Client: The site on my target, a YbjN domain-containing protein from Henriciella, mixes exposed hydrophobic side chains with arginines and acidic loops. How does a minibinder cover the greasy parts without leaving those charges unpaired?

The target: MKALYAMAAAACLPLAAQAGPVTPSDVEAVLEAYGAEIASSTGVGQDAHVINARLNDRSMYVRLDECDQFDECGIVVMFTAFEIDGDIDEETLLKTNRYNDSFPIGRAFVFPAEDGDGNLVGIDYVIDVSGESVIDGGDVQRFEQAVNTYVKHWVND

The 86-residue starting binder: MSPEERRFKDQIRGVLRESLTDEETEEILDELWEVYRKYGTINAVMSKLYDLLKENMAPELAARITKIKFDVNHLLAIFLHRERNR

Predicted starting complex, target first:
Amino acid sequence: MKALYAMAAAACLPLAAQAGPVTPSDVEAVLEAYGAEIASSTGVGQDAHVINARLNDRSMYVRLDECDQFDECGIVVMFTAFEIDGDIDEETLLKTNRYNDSFPIGRAFVFPAEDGDGNLVGIDYVIDVSGESVIDGGDVQRFEQAVNTYVKHWVND
Amino acid sequence: MSPEERRFKDQIRGVLRESLTDEETEEILDELWEVYRKYGTINAVMSKLYDLLKENMAPELAARITKIKFDVNHLLAIFLHRERNR
């Protein structure tokens, strides 16, 4: 386990950096270089794209948005969600709000479902790549750390 | 209309328009903005959106409602990110 972190960090910097708008393939390459396995990659409507990947035995999703006719996208949203038992109640909302008030990385969200479906709670992380910002393995690392912090918050709060 | 209200509505109008008429879309946007203005959280907006979609869409379109909710949630995450960094 120890060697994986050093190797992943060393491998990402020179190959994955892309300034400005990014394509689904660019993001897939960054995810793969970090160690994620791509499960699916699908266009959504005319200006968005969703990647489903697995990282460290968890599913994660990446939505690219504000995509142009060449699949160059200005925004990237990484997210994951977890099914919970029962309804989204006041305690769940308060726990969600406490994450958002306590931690600077990522946004905790709730997702109520229709009757009979499982309710979800989750975390997302937005990266604006429309300017000269880059997406790279550091963004994946920050998201991974945010998910770990969120799970710990959810269990201990 | 304030610039913030315009940015809020513009962020999500397209997704709503895929399934709703222009009139229905603008009515929903007005109600969602009022919730956001009053409560200041995306989670409150999402709760209201669910109620409004149930009122305006047939029950057999449940999968469509779920997709709209997912899309709007993440589009409003983008909105919130941009407002924080403006």

Consultant: Comparing variants helps. All structures and outcomes here are computed, not measured. The binder begins with helix 4 across the target's strands, its Phe70 against target Phe111 and Leu120, and its Ile78 against target Asp65, Ile75 and Val77. Helix 3 reaches target Val110 and Glu114. Each step is judged against the running best, initially this design.

Client: Is there any binding benefit from p.Ile65Arg?

Consultant: Yes, a large predicted benefit, making this the running best. On helix 4, Ile65 only grazes target Glu114, whereas arginine lies against it and forms a salt bridge. Binder Lys69 gains a bridge there too. Charge pairing probably outweighs the loss of binder Asn43's contacts with target Val110 and Lys69's hydrogen bond to target Pro112.

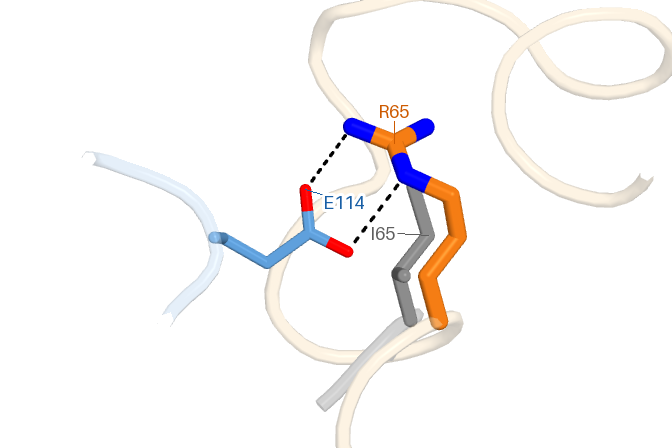
The p.Ile65Arg substitution beside target Glu114, with the old side chain gray, the new one orange and target residues blue. Each close-up shows one of several predicted models, with close polar atoms joined by dashes; the description keeps to bonds found in a majority of the models.

Client: Up, down or flat: how does p.His81Gln + p.Arg82Val affect binding?

Consultant: Sharply down in the prediction, so neither is kept. On helix 4, His81 rests on target Val126, while Arg82 pairs with target Glu66 and touches Ile75. The variant cannot be placed reliably, so its contacts are unknown. Losing those anchors may explain the drop, but neither substitution can be blamed alone.

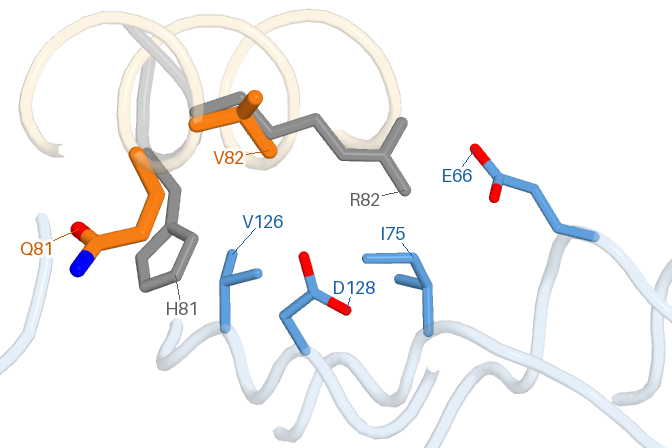
The p.His81Gln + p.Arg82Val variant laid onto the earlier pose, with target Glu66, Ile75, Val126 and Asp128.

Client: Suppose p.Ala62Asp is introduced. What happens to binding?

Consultant: Predicted binding decreases, and alanine stays. Either residue at this helix 4 position sits against target Glu114, so the likely cost is repulsion between neighbouring carboxylates.

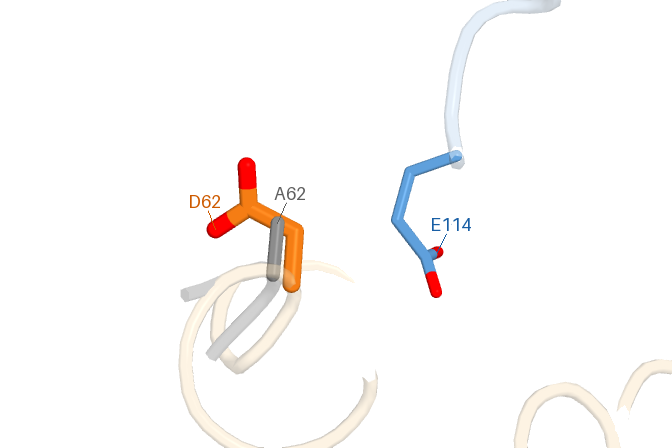
The p.Ala62Asp substitution beside target Glu114.

Client: Does p.Tyr50His bring any benefit?

Consultant: Yes, a large predicted one, and it is carried forward. On helix 3, tyrosine touches target Glu114 and hydrogen-bonds to its backbone. Histidine gives up that bond but contacts both Pro112 and Glu114. Binder Asn43 also gains hydrogen bonds to the target backbone at Ala108 and Val110, plus contact with Phe109. The smaller ring may let the helix settle better.

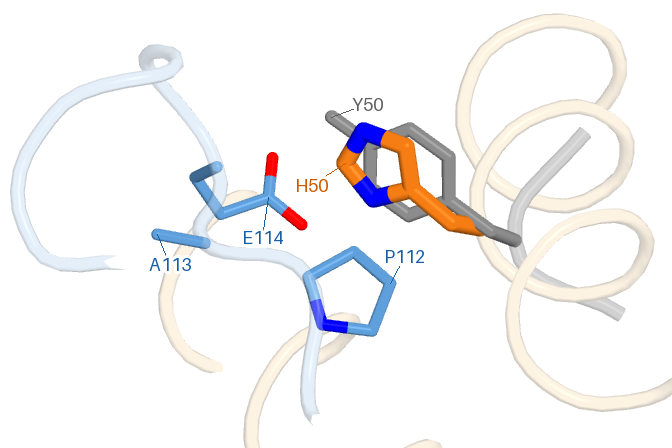
The p.Tyr50His substitution with target Pro112, Ala113 and Glu114.

Client: Up, down or flat for p.Lys69Thr + p.Asn73Thr?

Consultant: Far down, as modelled, so the running best stands. On helix 4, Thr69 keeps lysine's contact with target Phe111 but loses the Glu114 salt bridge and the Pro112 backbone bond. Thr73 still hydrogen-bonds to target Arg107 but leaves Phe109, and binder His74 loses target Arg63. Threonine probably lacks the reach, though the two effects cannot be separated.

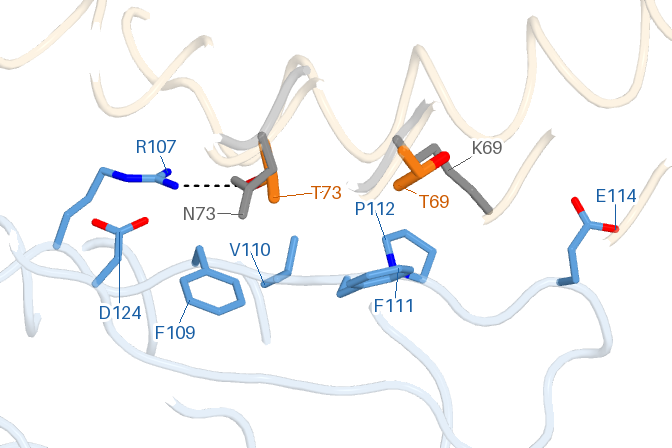
The p.Lys69Thr + p.Asn73Thr substitutions with target Arg107, Phe109, Phe111, Pro112 and Glu114.

Client: What happens if p.Lys54Arg goes in?

Consultant: Predicted binding stays put, and lysine remains. Both versions of this helix 3 residue hydrogen-bond to the backbone of target Glu114. Arginine adds a salt bridge, perhaps redundant because binder Arg65 and Lys69 already pair with that glutamate.

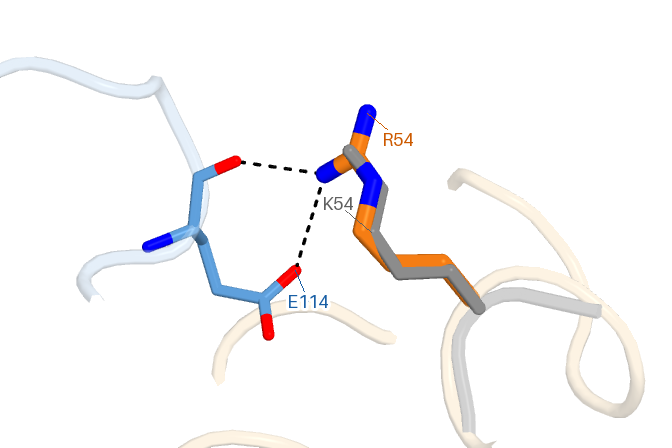
The p.Lys54Arg substitution beside target Glu114.

Client: Any benefit from p.His50Phe?

Consultant: None. It is a large predicted liability, so histidine stays. Phenylalanine retains the contact with target Pro112 but loses Glu114. Since histidine also beats tyrosine, a compact polar ring seems to suit this acidic loop.

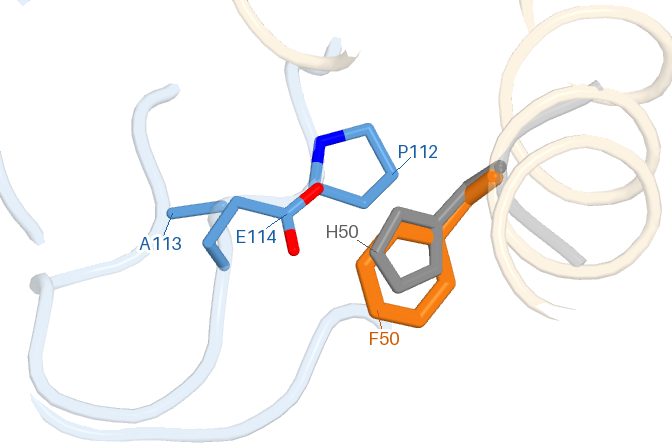
The p.His50Phe substitution with target Pro112, Ala113 and Glu114.

Client: Does p.Lys69Trp send binding up or down, or leave it flat?

Consultant: Steeply down, by prediction, and it is dropped. Tryptophan spreads over target Phe109 through Pro112 but forfeits lysine's salt bridge and backbone hydrogen bond. Binder Asn43 also loses its hold on target Phe109 and Val110. Extra bulk apparently cannot replace those interactions.

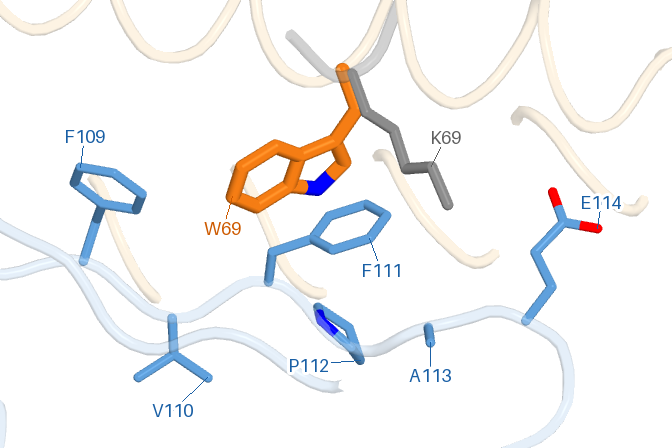
The p.Lys69Trp substitution along target Phe109 through Glu114.

Client: Say p.Met46Tyr is introduced. What follows?

Consultant: Computed binding decreases greatly, so methionine stays. From helix 3, Met46 brushes target Val110 and Pro112, while tyrosine presses against Val110 and Arg107 and hydrogen-bonds to the latter. These added contacts do not explain the loss.

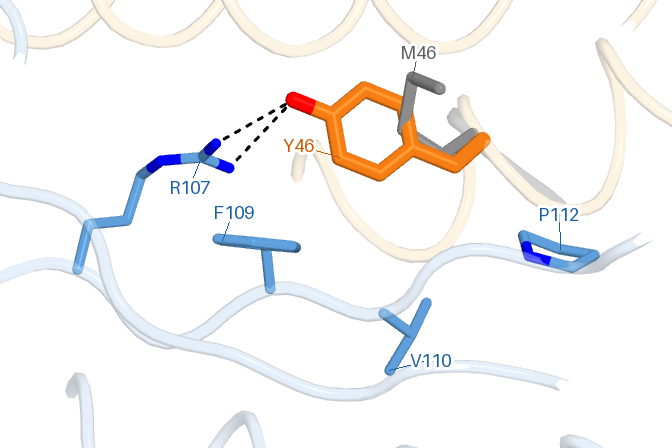
The p.Met46Tyr substitution with target Arg107, Phe109, Val110 and Pro112.

Client: Is anything gained from p.Thr41Asn + p.His74Asn?

Consultant: Yes, a predicted benefit, and both join the running best. In a binder loop, Asn41 turns threonine's faint contact with target Asn97 into a hydrogen bond. On helix 4, Asn74 keeps histidine's contact with target Arg63, adds a hydrogen bond to it and meets Phe79. Both amides plausibly suit their polar partners, but neither can take sole credit.

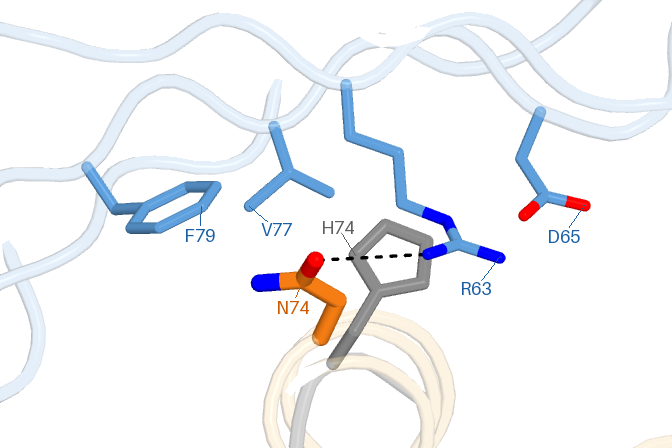
The p.His74Asn substitution with target Arg63, Asp65, Val77 and Phe79.

Client: Up, down or flat with p.Asn43Leu + p.Asn74Phe?

Consultant: Down in the prediction, so both asparagines stay. On helix 3, Leu43 adds contact with target Leu93 and Thr96 but cannot hydrogen-bond to the Ala108 and Val110 backbone. Phe74 gains target Val77 but loses the Arg63 hydrogen bond. Binder Phe70 and Ile78 also slip off target Leu120 and Asp65, respectively. Trading hydrogen bonds for hydrophobic contact seems costly, though either substitution could be responsible.

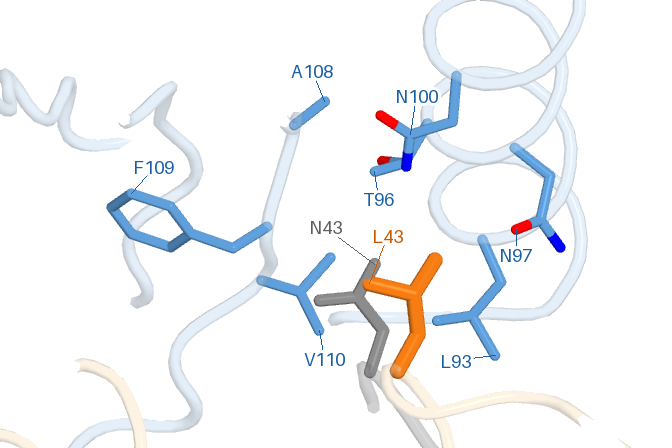
The p.Asn43Leu substitution with target Leu93, Thr96, Ala108, Phe109 and Val110.

Client: What becomes of binding with p.Lys67Ala?

Consultant: It is expected to stay put, and the running best is unchanged. On helix 4, Lys67 hardly reaches target Val44, and alanine makes no lasting contact, so there is presumably little to lose.

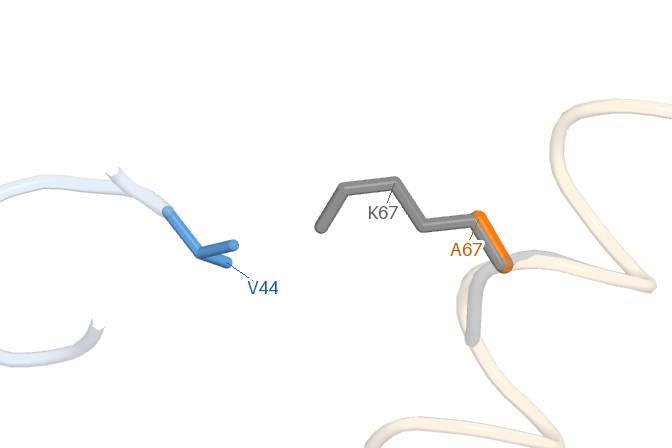
The p.Lys67Ala substitution near target Val44.

Client: Would p.Lys69Leu offer any benefit?

Consultant: None. It is a predicted liability, so lysine stays. Leucine still touches target Phe111 but lacks the bonds to Pro112 and Glu114, and binder Phe70 loses target Leu120. Together with the threonine and tryptophan variants, this suggests that lysine's charged tip matters.

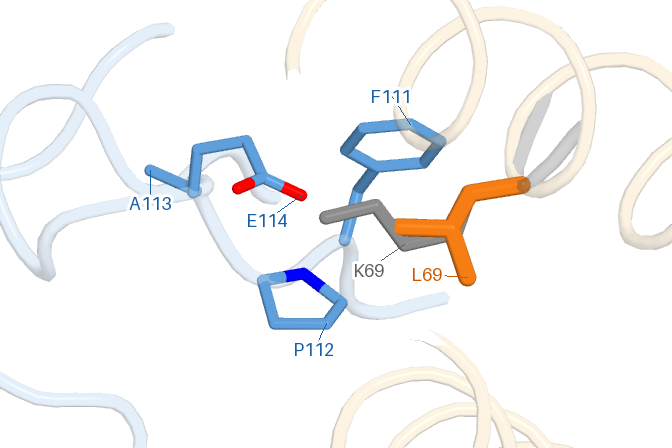
The p.Lys69Leu substitution with target Phe111, Pro112, Ala113 and Glu114.

Client: And p.Ala77Ser: up, down or flat?

Consultant: Flat, as computed, and it is not kept. On helix 4, alanine skims target Arg107, Asp124 and Val126, while serine hydrogen-bonds to Arg107 and Asp124. Those bonds may only repay the cost of stripping water from the hydroxyl.

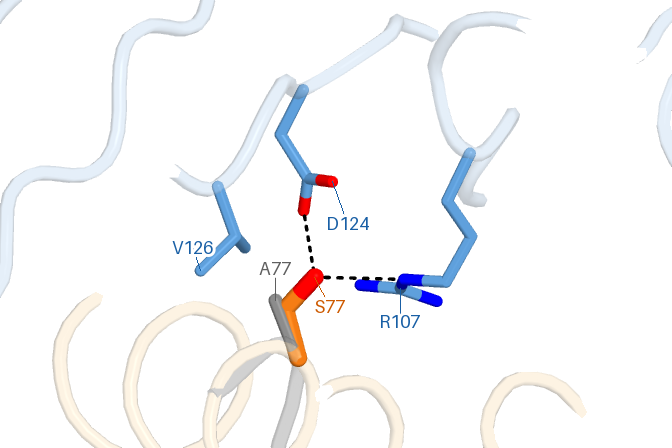
The p.Ala77Ser substitution with target Arg107, Asp124 and Val126.

Client: If p.Ile42Glu is introduced, what happens?

Consultant: Modelled binding holds steady, so isoleucine remains. On helix 3, glutamate turns a glancing contact with target Arg107 into a salt bridge. Binder Asn73 gains a backbone hydrogen bond to that arginine, but binder Phe70 loses target Leu120, so the changes may cancel.

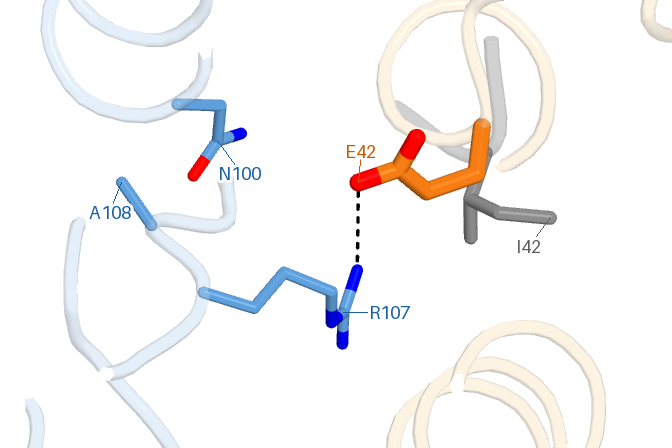
The p.Ile42Glu substitution with target Asn100, Arg107 and Ala108.

Client: Any binding benefit from p.Ser47Tyr?

Consultant: No benefit and no harm are predicted, and serine stays. On helix 3, Ser47 scarcely meets target Pro112. Tyrosine lies against Pro112, Leu93 and Ile88, and hydrogen-bonds to the Ile88 backbone. The contacts leave the lack of gain unexplained.

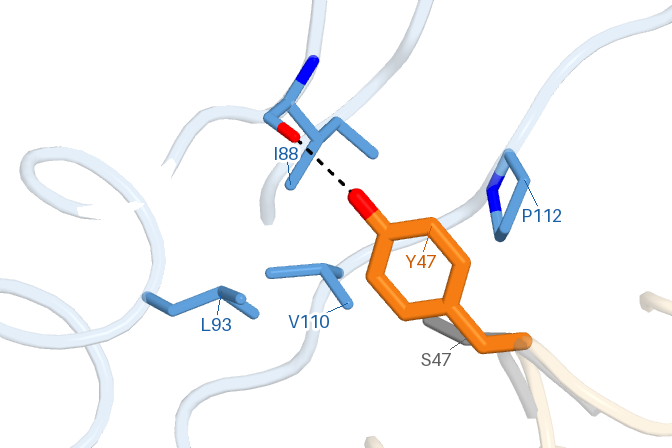
The p.Ser47Tyr substitution with target Ile88, Leu93, Val110 and Pro112.

Client: Which design is best overall?

Consultant: The one carrying p.Thr41Asn + p.Tyr50His + p.Ile65Arg + p.His74Asn, predicted to bind far better than the start, with a confidently modelled interface.

Its sequence: MSPEERRFKDQIRGVLRESLTDEETEEILDELWEVYRKYGNINAVMSKLHDLLKENMAPELAARRTKIKFDVNNLLAIFLHRERNR

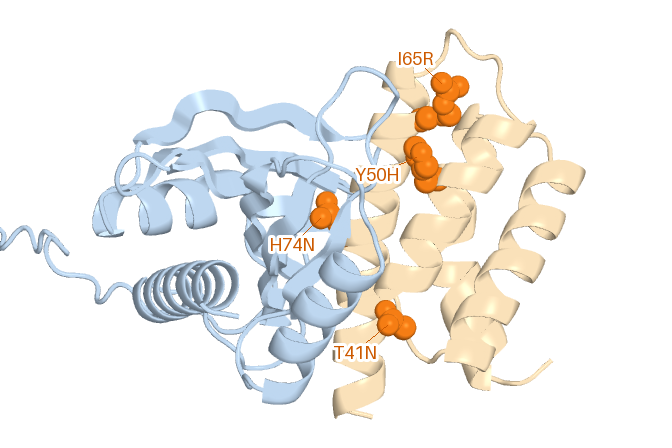
The whole final complex, with the target pale blue, the binder pale orange and side chains that differ from the start as orange spheres.

Client: So what does this target want from a binder?

Consultant: The predictions favor hydrophobic cover for its strands, from binder Phe70 and Ile78, surrounded by well-placed polar groups. Facing the target's Glu114 loop, they favor long cations at binder positions 65 and 69 and a compact polar ring at 50. Asparagines at binder 41, 43 and 74 suit target Asn97, the strand backbone and Arg63, respectively. Binder Asn73, His81 and Arg82 also look worth keeping, though these and the other asparagines are tested only in paired substitutions.

The predictions disfavor an acid at binder position 62, tyrosine at 46, larger rings at 50, uncharged replacements at 69, and hydrophobic residues at 43 and 74 together. Extra contacts from 42, 47, 54 or 77 bring no predicted gain, so a busier interface is not necessarily a better one.